# Mutating a minibinder against peptidyl-tRNA hydrolase

Peptidyl-tRNA hydrolase is an enzyme that frees tRNA from unfinished peptides. The site considered here is formed by two of its helical stretches and the adjoining loops.

Target sequence: MNHLTSDAAEEAANSQKDAADLKGEKSEDVVVQYVVLRRDVIETWPLGSVVTQGCHASVSAVWANKEDPDTLQYCSPENIDSMHKVTLEVKGEAQLLNLSEKLSAGGIAHKLWIEQPENIPTCLATKPYPKSIVALFFKKLKLCK

Starting minibinder, 72 residues: MSLSKKEKEAIKKRLKEKLEEIRSAAGRQLYGRVFELMESGGDPAVIAATHAAAEAVEDIVDEAKEAVDKLN

Here is the predicted structure of the unmutated complex.
């Protein structure tokens, strides 16, 4: 009993030391969710409707991937009060669809939200990912302001 | 014998569909490889080159689609 407790304590200390050693090199490797809105929707729809599109895409991407280790970490007690997102924009429908195809081609799990009854693609969101893994796929996109 | 407007639009549609098939096929290989290398801690130079190749294919497809749209 005491022997196993001592081994567990040393293993925890080693894990903490390893994390500290890597922190400086991987300080940007937080688990994030990318959300991409359309600038033309932002400019023409009521604000509440625009916010709702982001919520739809975000929640569905999380729920569709609810057993994924990154999603579990993102929604964990350690992260539930931060749940970092990077919210970007594209010009319109064609650019959003092209991005969805690029993400699909790269095997990046995401949800493309199609608003009903109009059948309009309005927003997409990735499942949660370590930022370093996926950021390259979004580097050309502007922050949504 | 000239093509009708309907025949011209059908040809433009087929050309754009084929261009998207090229984008999709190349993307699966190149962006898929980028993702694999990123996950495994691969060589940054190989990651950058592979990503640049994927973007070049996308740029060429976009250019070709624009040229198709401009046909009268």
């Amino acid at each position: 009993m005491n022997h196993l407790t001592s081994d567990a304590a040393e293993e925890a200390a080693n894990s903490q030391k390893d994390a500290a050693d890597l922190k400086g090199e991987k300080s940007e490797d937080v688990v994030v969710q990318y959300v991409v809105l359309r600038r033309d929707v932002i400019e023409t729809w009521p604000l509440g409707s625009v916010v709702t599109q982001g919520c739809h895409a975000s929640v569905s991407a999380v729920w569709a991937n609810k057993e994924d280790p990154d999603t579990l970490q993102y929604c964990s007690p350690e992260n539930i009060d931060s749940m970092h997102k990077v919210t970007l924009e594209v010009k319109g429908e064609a650019q959003l669809l092209n991005l969805s195809e690029k993400l699909s081609a790269g095997g990046i799990a995401h949800k493309l939200w199609i608003e009903q009854p109009e059948n309009i693609p309005t927003c997409l969101a990735t499942k949660p990912y370590p930022k370093s893994i996926v950021a390259l796929f979004f580097k050309k996109l502007k922050l949504c302001k | 014998m000239s093509l009708s407007k309907k025949e011209k639009e059908a040809i433009k549609k087929r050309l754009k569909e084929k261009l998207e098939e090229i984008r999709s096929a190349a993307g699966r290989q190149l962006y898929g490889r980028v993702f694999e290398l990123m996950e495994s801690g691969g060589d940054p130079a190989v990651i950058a080159a592979t990503h640049a190749a994927a973007e070049a294919v996308e740029d060429i497809v976009d250019e070709a689609k624009e040229a198709v749209d401009k046909l009268n």

Every structure and outcome below is computed, and none has been measured at the bench. Each mutant is made from the best design so far, called the current lead. Mutations are always in the binder, and residues numbered 98 or higher belong to the target.

## 1. F35Q

F35, on the binder's first helix, rests against the target's I108, Y129 and I133. With F35Q, the complex is predicted to be tighter than with the starting design, and this mutant becomes the current lead.

The glutamine lies against G106 and G107 instead, while binder H51 replaces V34 as a partner of target F137. Glycines leave their backbone accessible, which may suit a polar neighbor.

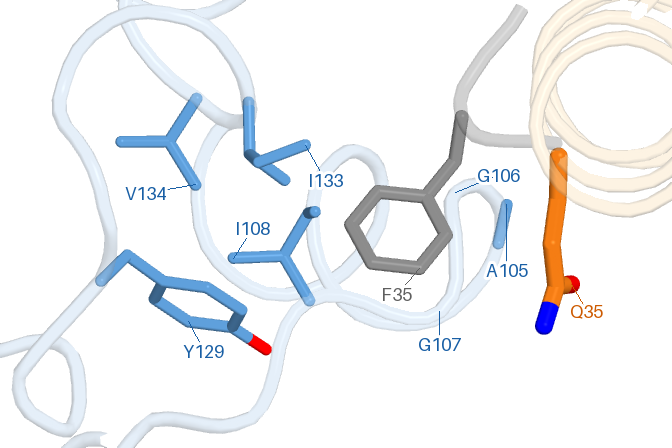
F35Q, with the old side chain gray, the new one orange, and target A105, G106, G107, I108, Y129, I133 and V134 blue. In every panel, a dashed line is a polar contact in that particular model; the discussion ignores those that don't recur across predictions.

## 2. G27L

G27, also on the first helix, only grazes target A105. Introducing G27L is predicted to impair binding severely. The mutant cannot be placed on the target with confidence, perhaps because a bulky side chain prevents the helix from approaching closely.

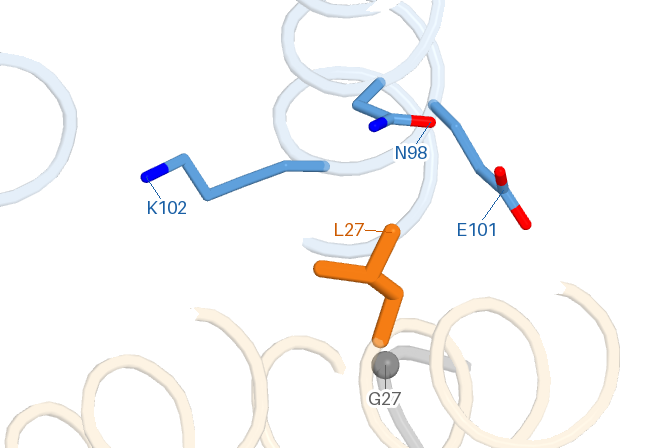
G27L with target N98, E101 and K102.

## 3. Q35H

Binder Q35 lies against target G106 and G107. With Q35H, the binder's predicted hold tightens, and the mutation is kept. Histidine touches the same glycines, and a backbone hydrogen bond between binder G32 and target A105 disappears, so the contacts do not explain the gain.

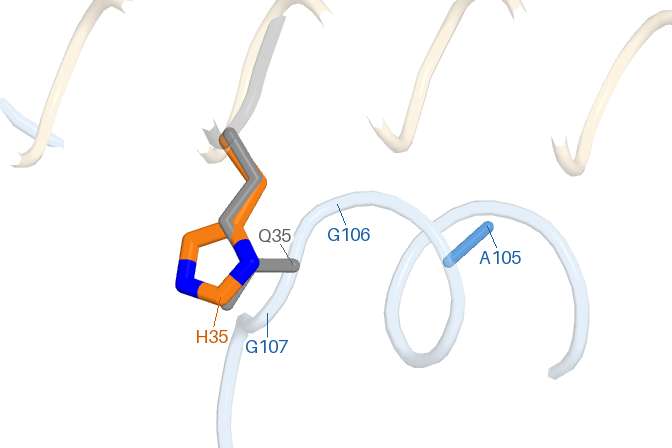
Q35H with target A105, G106 and G107.

## 4. H51M

H51, on the binder's second helix, sits against target L136 and F137. Applied to the current lead, H51M favors binding in the model and is carried forward.

Methionine keeps both partners, and the bond between G32 and A105 returns. A flexible, nonpolar side chain probably suits this greasy patch better than a polar ring does.

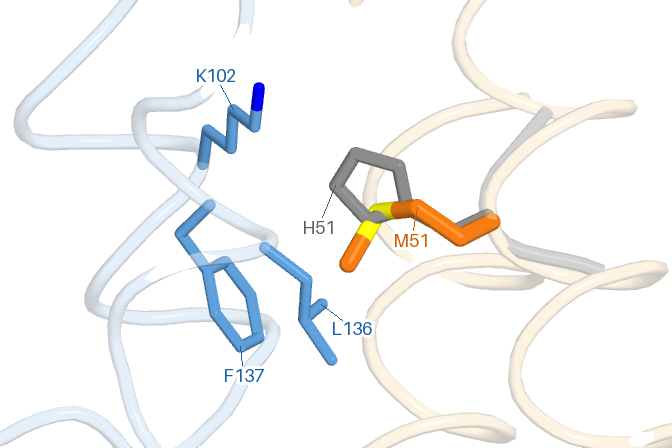
H51M with target K102, L136 and F137.

## 5. A45E

A45, on the second helix, has no consistent contact with the target. The A45E mutant and the current lead are expected to bind about equally, so alanine stays. Glutamate finds no lasting partner either, which probably explains the indifference.

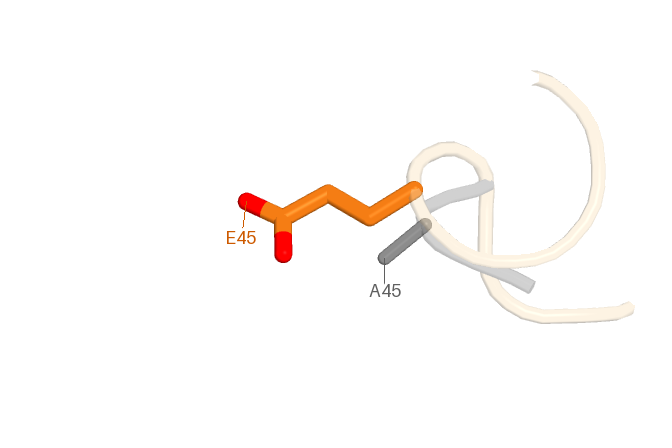
A45E, with no target residue near enough to draw.

## 6. E55K

E55, on the second helix, forms a salt bridge with target K139 and leans on K140. The computed verdict on E55K is strongly unfavorable. No reliable bound arrangement emerges, plausibly because the mutation puts a positive charge among the target's lysines.

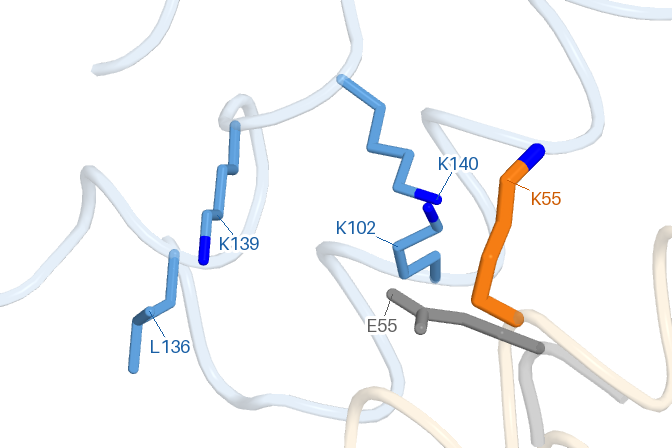
E55K with target K102, L136, K139 and K140.

## 7. E58P

Binder E58, one turn further along, only brushes target K102. The complex bearing E58P is predicted to be much looser than with the current lead.

Proline makes no steady contact, and binder D59 loses its salt bridge to target K140. Proline lacks the backbone NH that a helix relies on, so it may distort this stretch as well as removing a negative charge near the lysines.

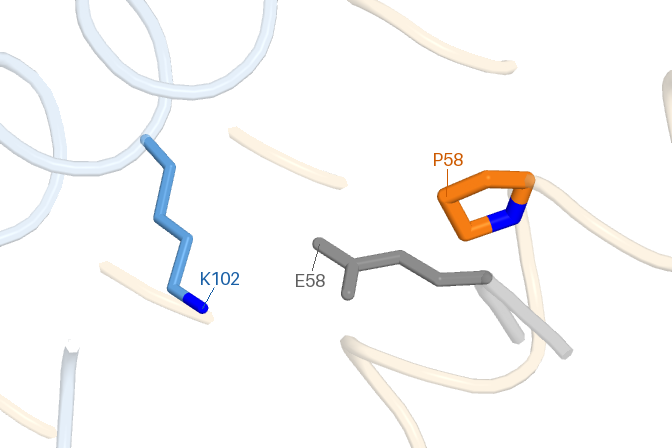
E58P with target K102.

## 8. H35R

In the current lead, H35 touches target G106 and G107 and hydrogen bonds to the backbone of G106. Introducing H35R has essentially no effect on predicted binding, and histidine stays.

Arginine still lies against both glycines. That hydrogen bond and the one between G32 and A105 are gone, suggesting that neither is essential.

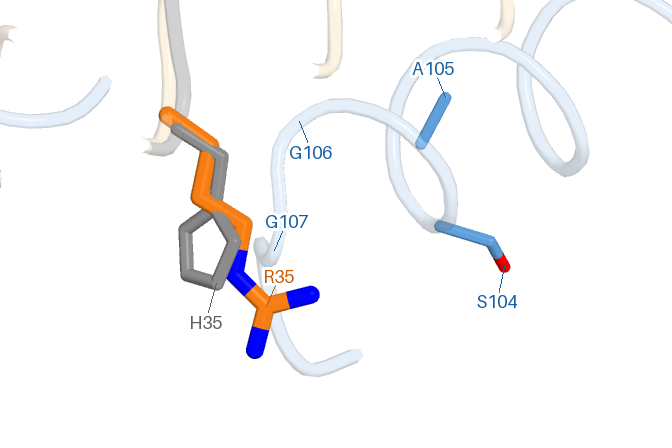
H35R with target S104, A105, G106 and G107.

## 9. H35F

H35F restores the original phenylalanine in place of the histidine that touches both target glycines and bonds to G106. The modelled hold on the target loosens.

Phenylalanine touches only G106, and its side chain cannot make that bond. Taken with glutamine and arginine, this suggests that the position prefers a polar side chain reaching both glycines.

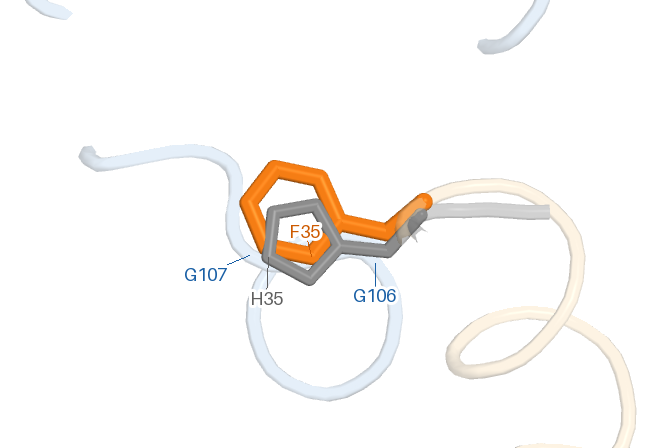
H35F with target G106 and G107, the old binder overlaid on the new pose.

## 10. E20Q

E20, on the first helix, makes only glancing contact with target N98. Applied to the current lead, E20Q is predicted to favor binding, and it is kept.

Glutamine forms a hydrogen bond with N98. Its amide can both donate and accept, whereas glutamate only accepts, which may make pairing with asparagine easier.

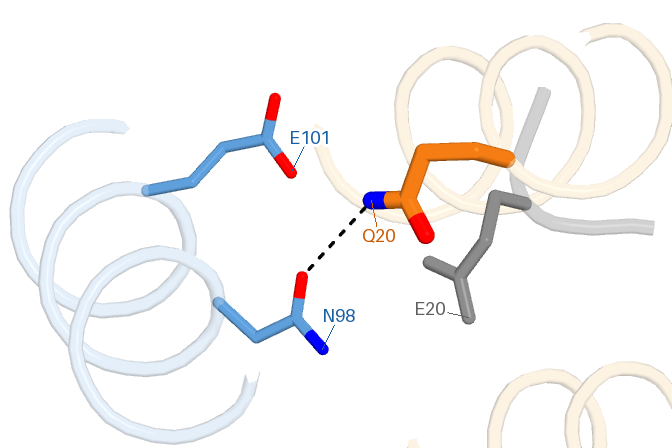
E20Q with target N98 and E101.

## 11. Q20M

Q20M replaces the glutamine bonded to target N98 with a nonpolar side chain of similar length. This mutant is expected to bind more weakly than the current lead. Methionine only skims N98, supporting the idea that the hydrogen bond matters more than simply removing glutamate's charge.

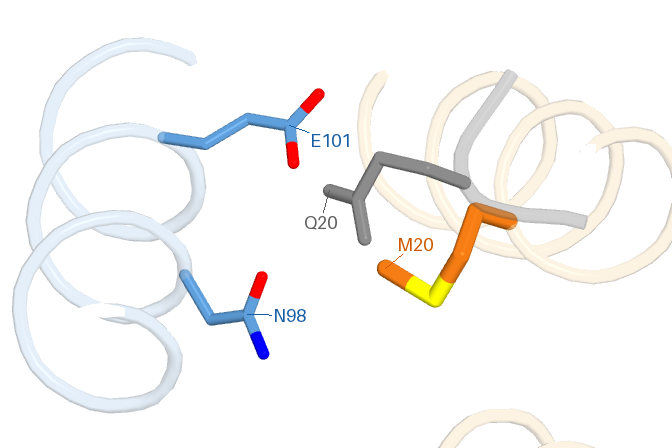
Q20M with target N98 and E101.

## 12. E55D

Binder E55 now forms salt bridges with target K102 and K139 while resting on K140. The computed verdict on E55D is neutral, so glutamate stays. The shorter aspartate loses the bridge to K139 but keeps K102 and K140, suggesting that charge matters more than reach.

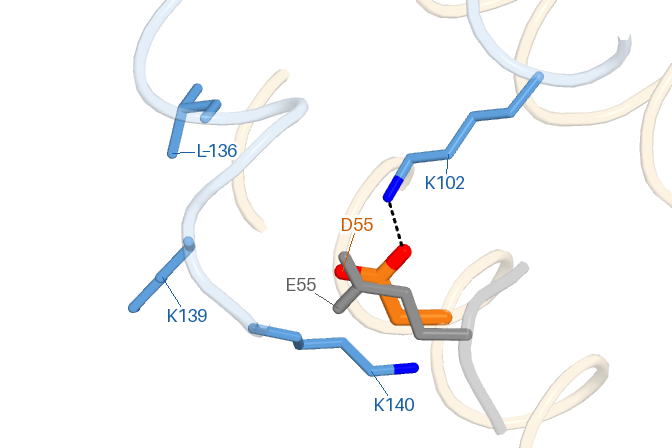
E55D with target K102, L136, K139 and K140.

## 13. G27M

G27M adds a long, flexible side chain where glycine lightly touches target A105. The resulting complex is predicted to be looser than with the current lead.

Methionine itself hardly engages A105. Binder Y31 gains a hydrogen bond to K102, but E55 loses its bridge to that lysine and G32 its bond to A105. As with leucine, added bulk may disturb how the helix sits.

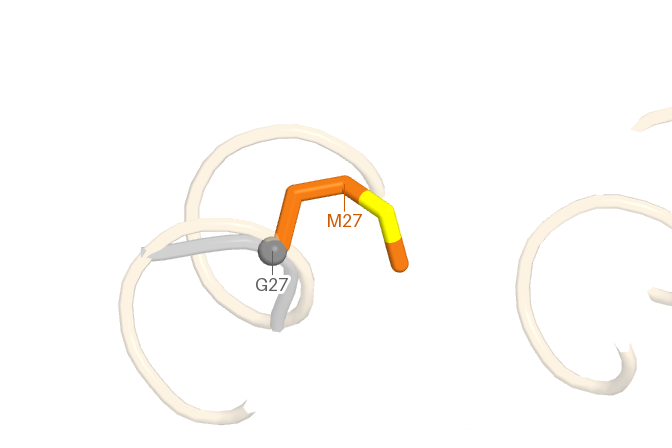
G27M, with no target residue near enough to draw.

## 14. H35R

H35R comes up again, now in a binder carrying Q20, where H35 rests on target G106 and G107. Predicted binding is about unchanged, and histidine remains. Arginine again keeps both glycine contacts, which may be why losing the bond between G32 and A105 is tolerated.

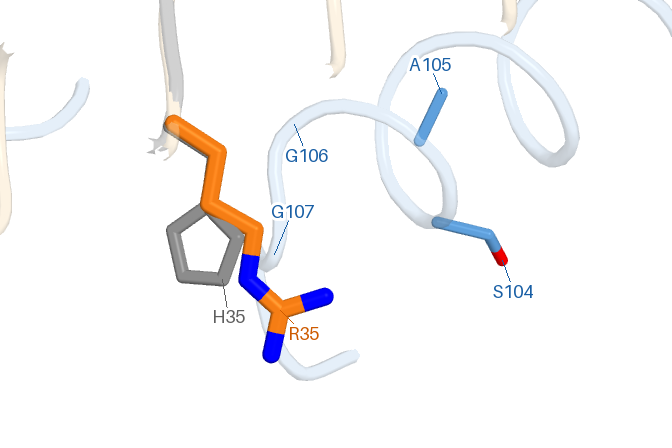
H35R with target S104, A105, G106 and G107.

## 15. E58K

E58K reverses the charge of a binder residue that only just reaches target K102. The predicted hold becomes far looser, and no dependable placement is found.

Lysine generally suits helices, so repulsion from the target's lysines is a likelier cause than backbone distortion. A charge can apparently matter with very little direct contact.

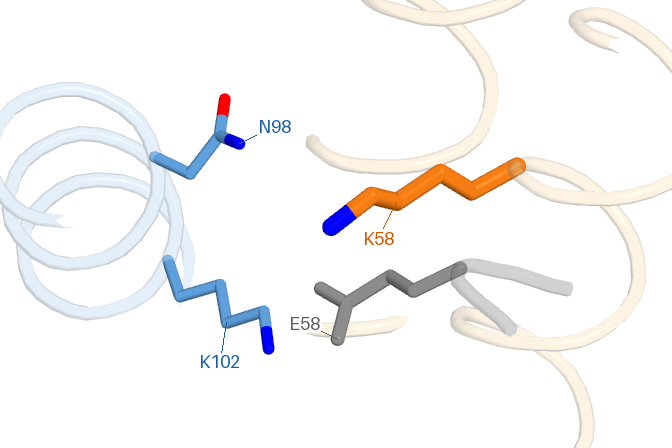
E58K with target N98 and K102.

## 16. E55L

Binder E55 pairs with target K102 and K139 and lies against K140. Applied to the current lead, E55L disfavors binding in the model.

Leucine keeps the K140 contact but cannot form salt bridges, and binder M38 loses touch with target F137. The series seems to follow charge: another acid is tolerated, a neutral residue hurts, and a positive one hurts greatly.

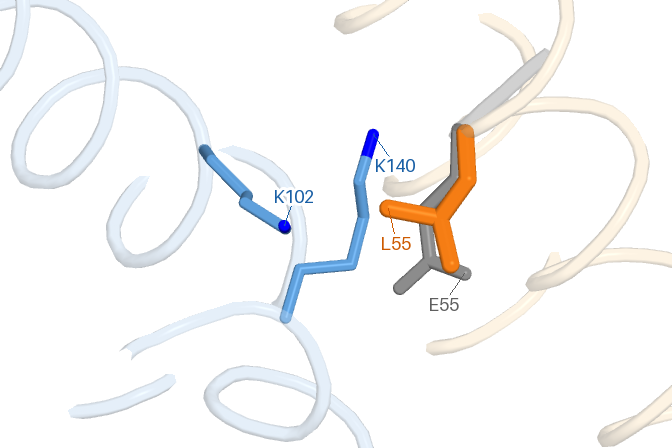
E55L with target K102 and K140, the old binder overlaid on the new pose.

## 17. Y31W

Y31, on the first helix, nestles against target K102 and A105. The Y31W mutant is expected to bind more weakly than the current lead.

Tryptophan keeps both partners and adds F137. However, binder M51 loses F137, G32 loses its bond to A105, and E55 its bridge to K102. The larger ring seems to gain its contact at its neighbors' expense.

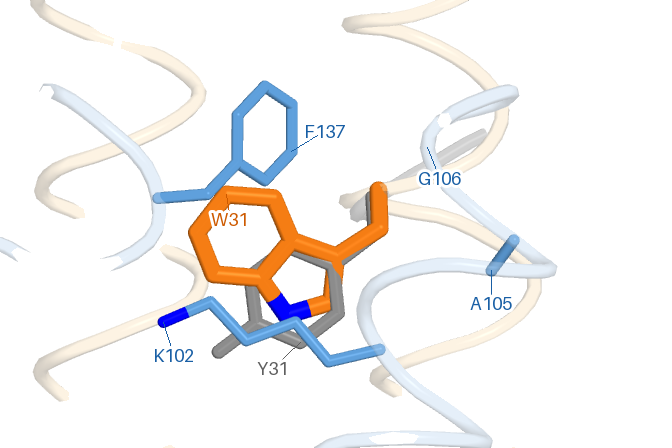
Y31W with target K102, A105, G106 and F137.

## 18. M51F

Binder M51 covers target L136 and F137. The computed verdict on M51F is neutral, and methionine stays. Phenylalanine retains both contacts and adds K102, while binder M38 loses F137. These shifts may cancel out, with either hydrophobic residue serving the patch.

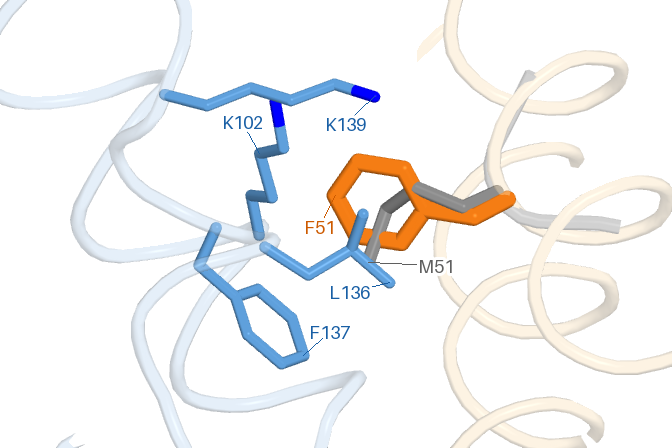
M51F with target K102, L136, F137 and K139.

## What this target wants from a binder

The best design carries E20Q, F35H (by way of glutamine) and H51M, and is predicted to bind far better than the starting design.

Final sequence: MSLSKKEKEAIKKRLKEKLQEIRSAAGRQLYGRVHELMESGGDPAVIAATMAAAEAVEDIVDEAKEAVDKLN

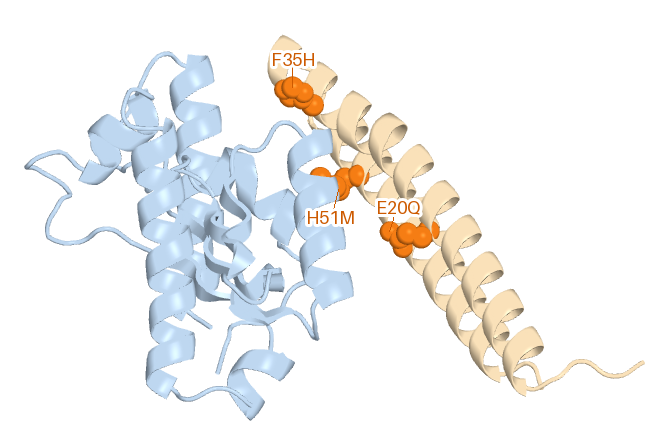
The final complex, with the target pale blue, the binder pale orange, and side chains that differ from the start as orange spheres.

On the binder's first helix, the predictions favor an amide at 20 to bond with target N98, glycine at 27, tyrosine over tryptophan at 31, and histidine or arginine at 35 against G106 and G107. The final model also has R23 against N98, S24 bonded to E101, G32 bonded to A105, and M38 against I133 and F137, though none of these binder positions is tested by mutation.

On the second helix, they favor methionine or phenylalanine at 51 over target L136 and F137, and acids facing K102, K139 and K140. That means glutamate or aspartate at 55 and glutamate at 58, with the untested D59 adding a salt bridge to K140.

The predictions argue against bulk at 27, nonpolar replacements at 20, 35 or 55, proline at 58, and positive charge at 55 or 58.